How does a binder hold on to a patch that is partly greasy and partly polar? On the plasmid maintenance system killer protein, the site in question combines a helical stretch bearing leucine and methionine with loops rich in polar and charged groups. Burying hydrocarbon is generally favorable, but a polar group stripped of water needs a new partner.

The target sequence is: MRLQKNIRFFCELSEKELIFAVEKELNMEIIFNEEYLREMYNTGRTDKKHRFQPQIIRKYIRVIDLMRDTSNVLGLMRYNALNYEKLKDDKAGLSSVRVNDQYRIEFEEHTKDGETVATICNITDLSNHYK

The starting binder is a nanobody: QWQLVESGGGLVQAGGSLRLSCTASGFTLSGNTVGWYRQTAGNEREWVAFIAPEGGQLYADSVKGRFTISRDNAKNTVYLQMNSLKPEDTAVYYCATNDSSSRGFNVRLNYWGQGTPVTVSS

The two are predicted to dock like this:
């Protein structure tokens, strides 16, 4: 399991800054719809049914970490290379971010009660654009 | 056809305040994410803040607690309230939005205003 980097970083600040950082919810919540997606993120390994080249797996992990580094989905719009999109037509209700020219991560966005922007992403697929 | 116009920039002393406006013509902003960016000479544009259609917000660390983005859909306008201004905030400020009528699958900010200059003197 990957650690939340932002909270550990804040623990090295002054007492005033540390109190502020501890009280702040800094990270978007990432959950996984399929076991292989979770295992790939946590271990860097795939199963027999979902073979990806090692460099793709490393980029997948790095992109998920980047998604965790913001407090809501608006933060994904900062990174042009992610090409964050809300999907249409037969994939309406999903969103995606780019891993490379061939692959993207597809996910559902969920908004907690009382919030006005999504803070939870449920990863549903590591999808090949060119099948 | 679609245009964004920024206004409200000017000269202000450090510690002062300005309120920038971003007004759209040719389309409504209520369904769009709007962002503020700023740029100093010789540098790339720097992100400042986003506001989502439903009101969710995000701020750059350099402006948190000092700047507030807000939306007035009746006036088709997004504001950036800038308080406790510092000389480092001197820049040309741009607003940007996406095309809500697009059939595209991209929520990127594709339309930009002309910019409004802000100078913060020491």

The structures here are computed, and every verdict on binding is a prediction from a modeled interface, not a measurement. Residues are numbered sequentially along each chain, without an antibody numbering scheme. Each mutant is compared with the parent sequence, meaning the best design so far.

## Mutant 1: G55A/L58Y

Problem: In the binder's CDR2 loop, G55 grazes target T116 and L58 rests against target L74. What happens when G55A/L58Y enlarges both?

Solution: Predicted binding is reduced, and the mutant has no reliable modeled placement. Crowding is plausible, but either edit could be responsible.

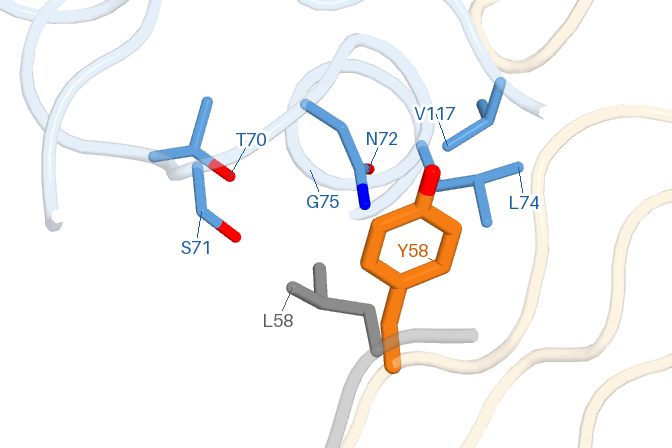
L58Y is overlaid on the parent's pose near target N72, L74 and V117, with the old side chain gray, the new one orange and target residues blue. In every panel, a dashed line is a polar contact in that particular model; only those that persist from model to model count as bonds in the text.

## Mutant 2: F105R/R108I

Problem: In the binder's CDR3, F105 brushes target E85, K86 and K88, while R108 skims target N80 and N83. How does F105R/R108I, which relocates a positive charge, fare?

Solution: It ranks worse, with an uncertain pose. Arginine may be unwelcome beside the target's lysines, though losing R108 could also matter.

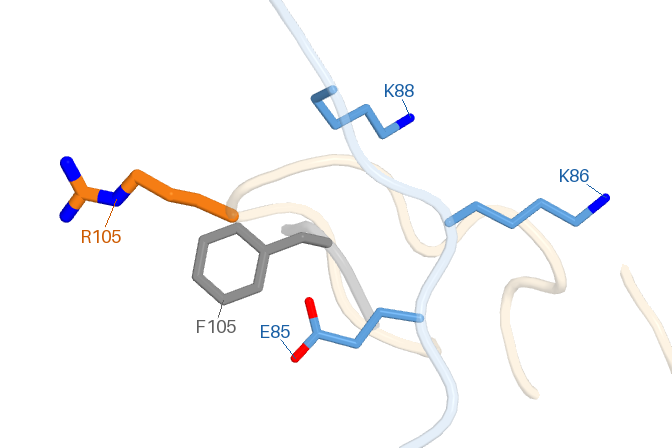
F105R is overlaid on the parent's pose beside target E85, K86 and K88.

## Mutant 3: L58V/F105L

Problem: Binder L58 meets target L74, and F105 lies at the edge of the target's K86 loop. What if L58V/F105L shrinks both while keeping them hydrophobic?

Solution: Predicted binding is weaker, and no dependable pose emerges. Valine may fall short of L74, but its effect is not isolated.

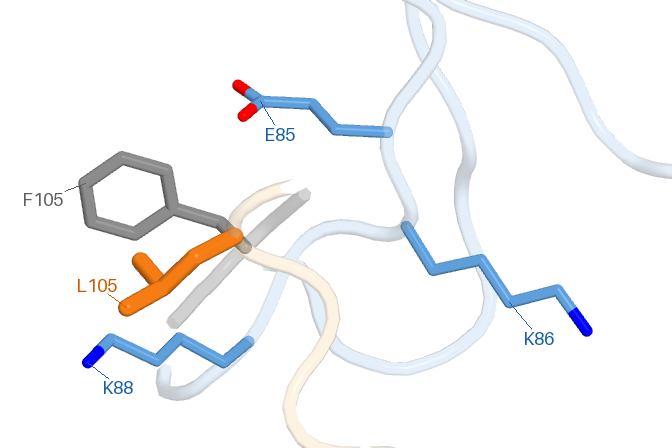
F105L appears with target E85, K86 and K88.

## Mutant 4: R108K

Problem: Binder R108 makes only glancing contact with target N80 and N83. Does R108K, which keeps the charge, make a difference?

Solution: Predicted binding is essentially unchanged, so the parent sequence stays. Lysine still grazes N83, suggesting that arginine's particular shape adds little here.

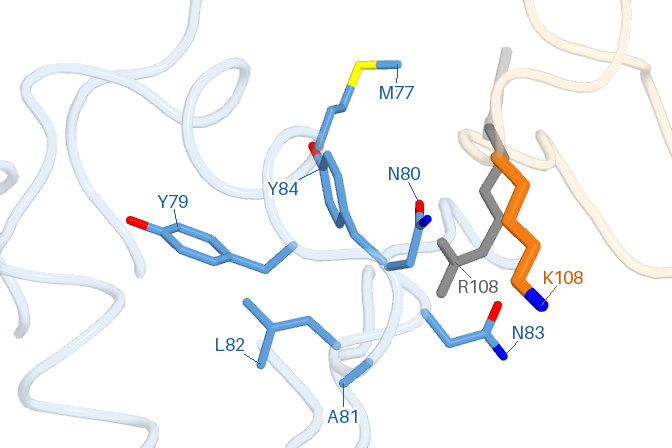
R108K is shown near target N80, N83 and Y84.

## Mutant 5: Q57T

Problem: Binder Q57 in CDR2 hydrogen-bonds through its backbone to target N72. What does the shorter, branched side chain of Q57T do?

Solution: Predicted binding is improved, and Q57T joins the parent sequence. The same backbone bond remains, so the contacts do not explain the gain. Threonine may favor the local backbone shape.

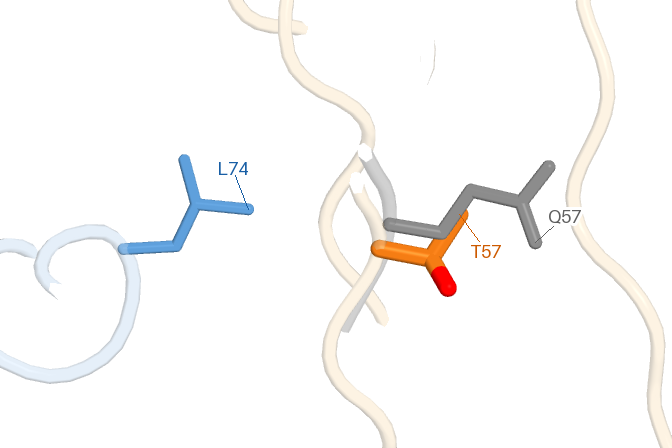
Q57T is shown with target L74.

## Mutant 6: G55L

Problem: Binder G55 only just reaches target T116. How does G55L, adding a hydrophobic side chain, rank?

Solution: It ranks far worse and cannot be placed with confidence. Glycine permits backbone angles that other residues resist, and this loop may need them.

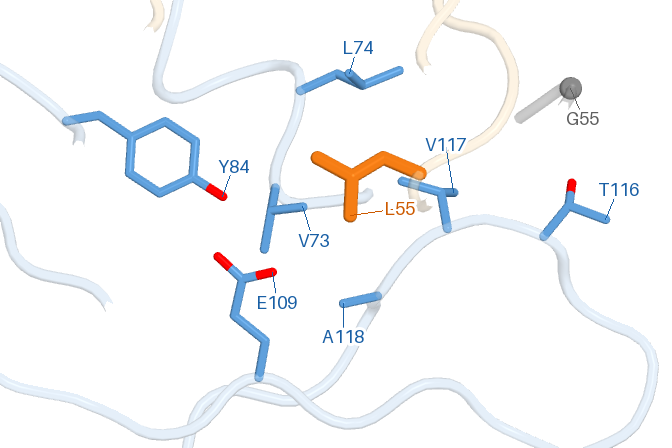
G55L is overlaid on the parent's pose near target T116, V117 and A118.

## Mutant 7: L58F/G104S

Problem: Binder L58 sits against target L74, while G104 in CDR3 lightly touches target K86 and K88. What follows from L58F/G104S?

Solution: Predicted binding is greatly reduced, with no trustworthy pose. Tyrosine, valine and phenylalanine at 58 all appear in poorer mutants, hinting that leucine fits best, although each comes with another edit.

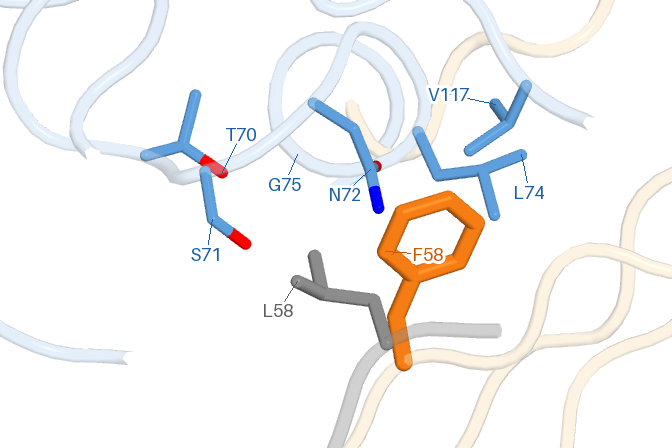
L58F is overlaid on the parent's pose near target N72, L74 and G75.

## Mutant 8: T33I/R108K

Problem: Binder T33 in CDR1 contacts target M77, and R108 now hydrogen-bonds to target N83. What is the effect of T33I/R108K?

Solution: Predicted binding is stronger, and both edits carry forward. I33 reaches target L74 as well as M77, while K108 keeps the N83 bond. Since R108K alone is neutral in mutant 4, the more hydrophobic isoleucine probably supplies the gain.

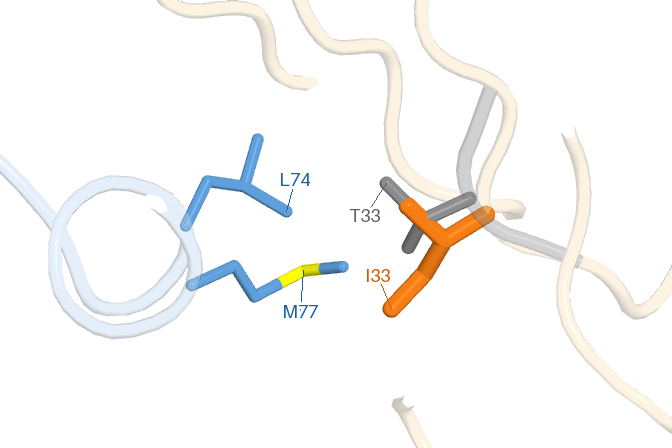
T33I appears beside target L74 and M77.

## Mutant 9: E54S

Problem: Binder E54 in CDR2 leans on target T116. What happens when E54S shortens it and removes its charge?

Solution: The mutant ranks far worse, and its placement is unresolved. Serine may be too short to maintain the contact, or the charge itself may matter.

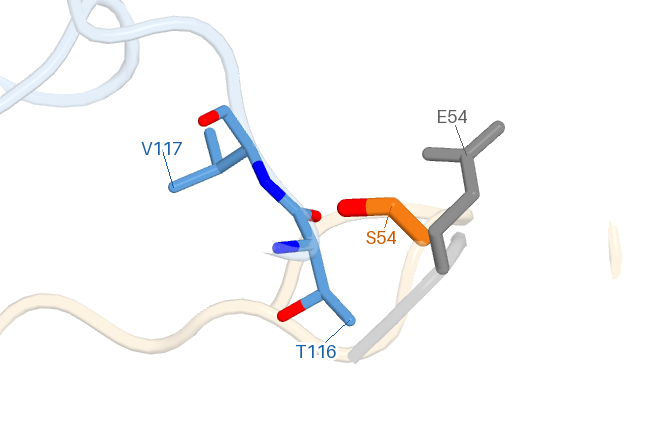
E54S is overlaid on the parent's pose beside target T116 and V117.

## Mutant 10: I51V/G55R

Problem: In the binder's CDR2, I51 has marginal contact with target L74, as G55 does with target T116. How does I51V/G55R compare?

Solution: Predicted binding is much weaker. V51 has no lasting target contact, R55 merely brushes T116, and binder G56 loses the hydrogen bond joining its backbone to that of T116. Replacing glycine may distort the loop, consistent with G55L, though I51V could contribute.

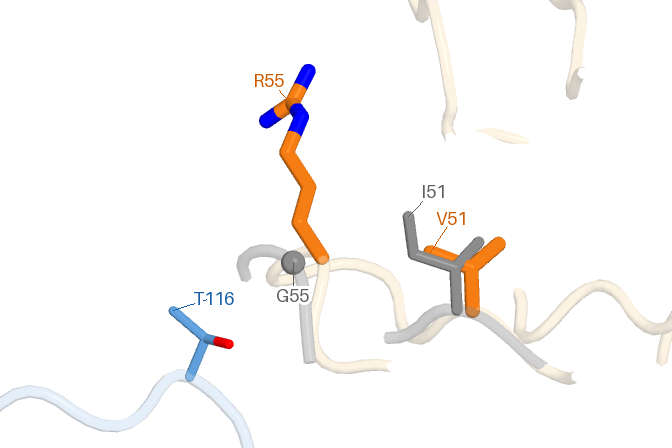
I51V/G55R is shown with target T116.

## Mutant 11: E54Y/G56Y

Problem: Binder E54 presses against target T116, and G56 bonds to it backbone to backbone. What do the aromatic rings of E54Y/G56Y bring?

Solution: Predicted binding is sharply reduced, without a convincing pose. Such a close backbone approach may leave no room for rings.

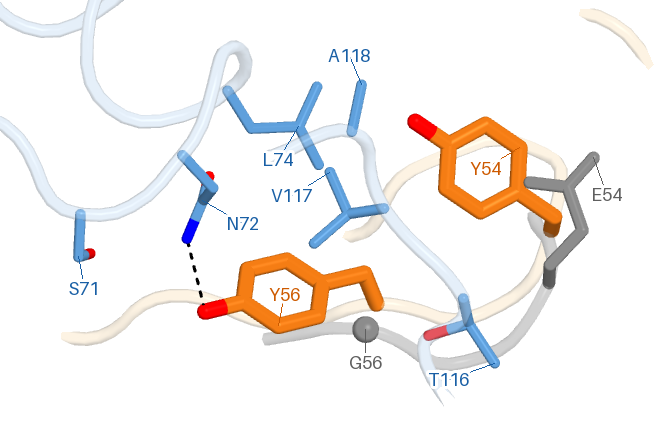
E54Y/G56Y appears near target N72, L74, T116 and V117.

## Mutant 12: G56L

Problem: Binder G56 uses its backbone to hydrogen-bond with target T116. What does G56L do on its own?

Solution: It ranks far worse and yields no reliable placement. The loss traces to position 56, where a bulky side chain probably obstructs the approach or strains the loop.

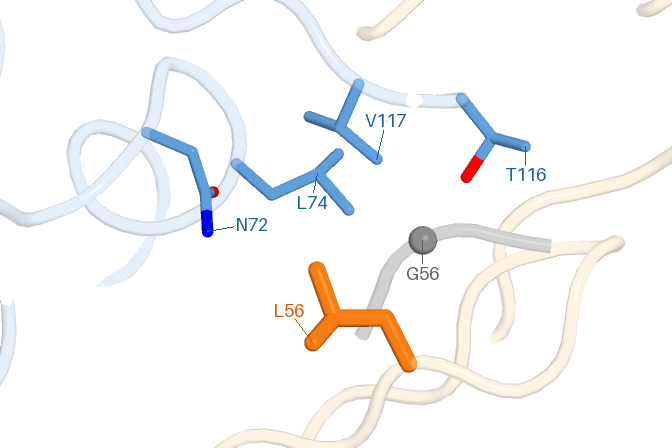
G56L is shown among target N72, L74, T116 and V117.

## Mutant 13: G55Q/F105D

Problem: Binder G55 skims target T116, and F105 skims target K86. How does G55Q/F105D, adding an amide and a negative charge, fare?

Solution: Predicted binding is reduced. D105 packs against K86 and forms a salt bridge with it, and binder K108 gains another with target E85, but G56 loses its bond to the T116 backbone. The charge pairs apparently cannot offset a disturbed CDR2, perhaps because water competes for them.

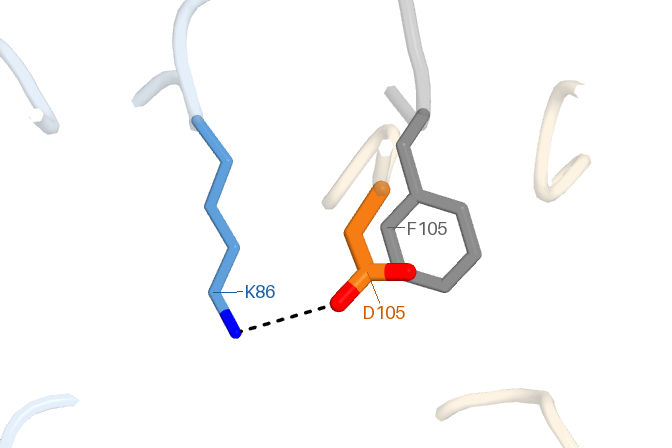
F105D appears beside target K86.

## Mutant 14: G104R

Problem: Binder G104 sits just within reach of target K86 and K88. What comes of giving it a long side chain with G104R?

Solution: Predicted binding is weaker. R104 only grazes K88, and its positive charge may be repelled by these lysines.

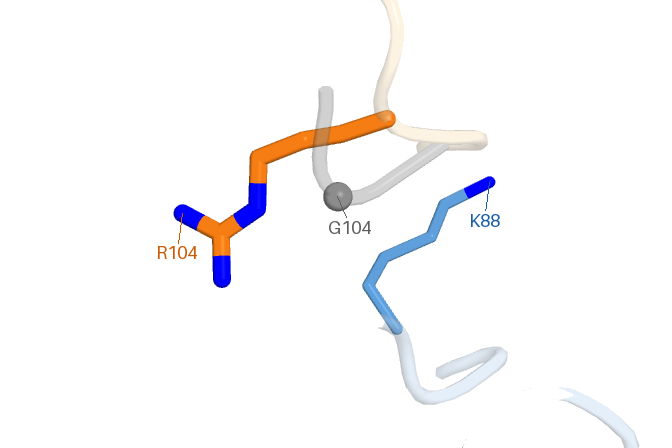
G104R is shown with target K88.

## Mutant 15: S100P/G104S

Problem: Binder S100 in CDR3 has no persistent target contact, and G104 brushes target K86 and K88. What does S100P/G104S change?

Solution: The mutant ranks better and becomes the parent sequence. P100 makes no stable contact and S104 scarcely meets K86, but binder F105 gains a backbone-to-backbone hydrogen bond with K86. Meanwhile, binder I33 loses its packing against target L74. Both edits restrict backbone freedom and may help shape CDR3, though neither can be credited alone.

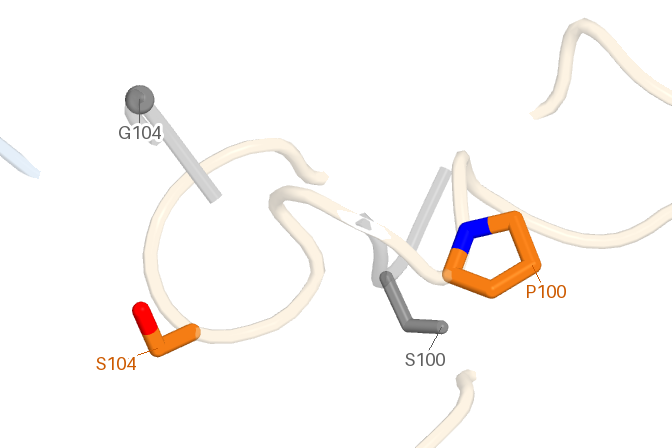
S100P/G104S is shown with the old binder overlaid on the new pose and no target residue near enough to draw.

## Mutant 16: I33A/T57L

Problem: Binder I33 rests on target M77, while the T57 backbone bonds to target N72. Where does I33A/T57L rank?

Solution: It ranks far worse, and its pose is uncertain. Alanine may leave a gap beside M77, and leucine may suit the backbone at 57 less well than threonine, but these effects cannot be separated.

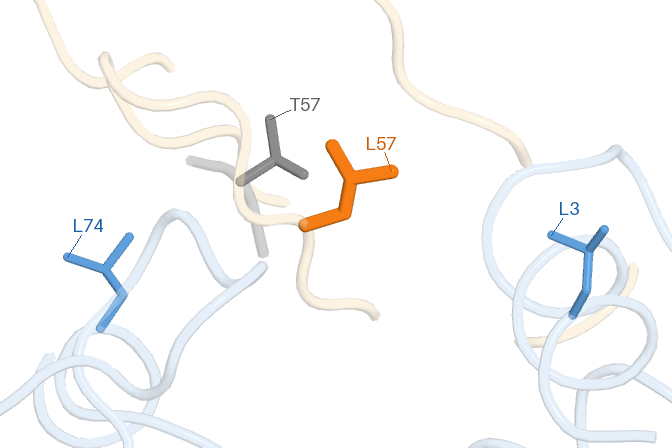
T57L appears with target L3 and L74.

## Mutant 17: F50R/L109I

Problem: Binder F50 in CDR2 covers target L74 and M77, and L109 in CDR3 also meets M77. What is the result of F50R/L109I?

Solution: Predicted binding is much weaker, with no dependable placement. Putting a charge against this greasy patch is the likelier cause, although the altered branching at 109 may also cost something.

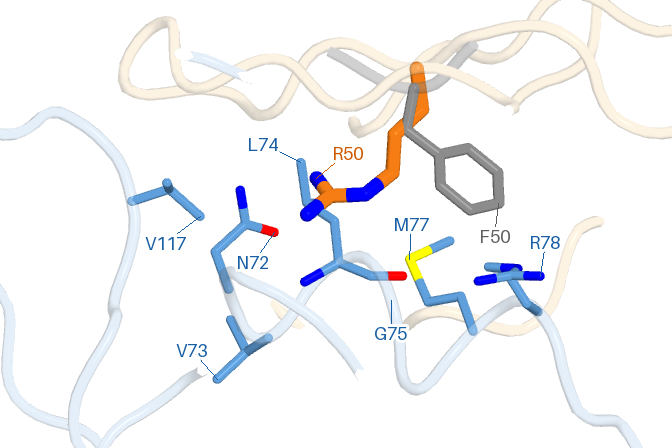
F50R is overlaid on the parent's pose near target L74, M77 and R78.

## What the target wants

The best design is mutant 15, which carries T33I/Q57T/S100P/G104S/R108K. It ranks far better than the start, and its interface is predicted with confidence.

Its sequence is: QWQLVESGGGLVQAGGSLRLSCTASGFTLSGNIVGWYRQTAGNEREWVAFIAPEGGTLYADSVKGRFTISRDNAKNTVYLQMNSLKPEDTAVYYCATNDPSSRSFNVKLNYWGQGTPVTVSS

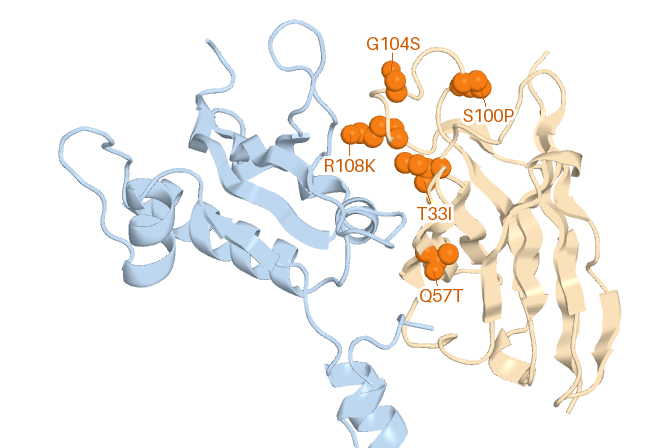
The whole final complex shows the target in pale blue, the binder in pale orange and the side chains that differ from the start as orange spheres.

The predictions favor a hydrophobic cover for the target's helix. Binder I33, F50 and L109 meet target M77, binder F50, A52 and L58 meet target L74, and framework W47 lies against target R78. Mutants that put alanine at 33, put arginine at 50 or resize L58 all rank worse, though each carries a second edit.

At the target's loops, the predictions favor backbone fit. In the binder's CDR2, that means keeping E54 against target T116, glycine at both 55 and 56, and threonine at 57, whose backbone bonds to target N72. Bulk in place of either glycine and serine at 54 are the clearest things to avoid.

In CDR3, the favored combination is proline at 100 with serine at 104, where arginine is best avoided. Binder F105 then packs against target K86 and K88 and bonds to the K86 backbone, while V107 contacts target Y84 and K86. At binder position 108, either lysine or arginine can supply the modeled hydrogen bond to target N83.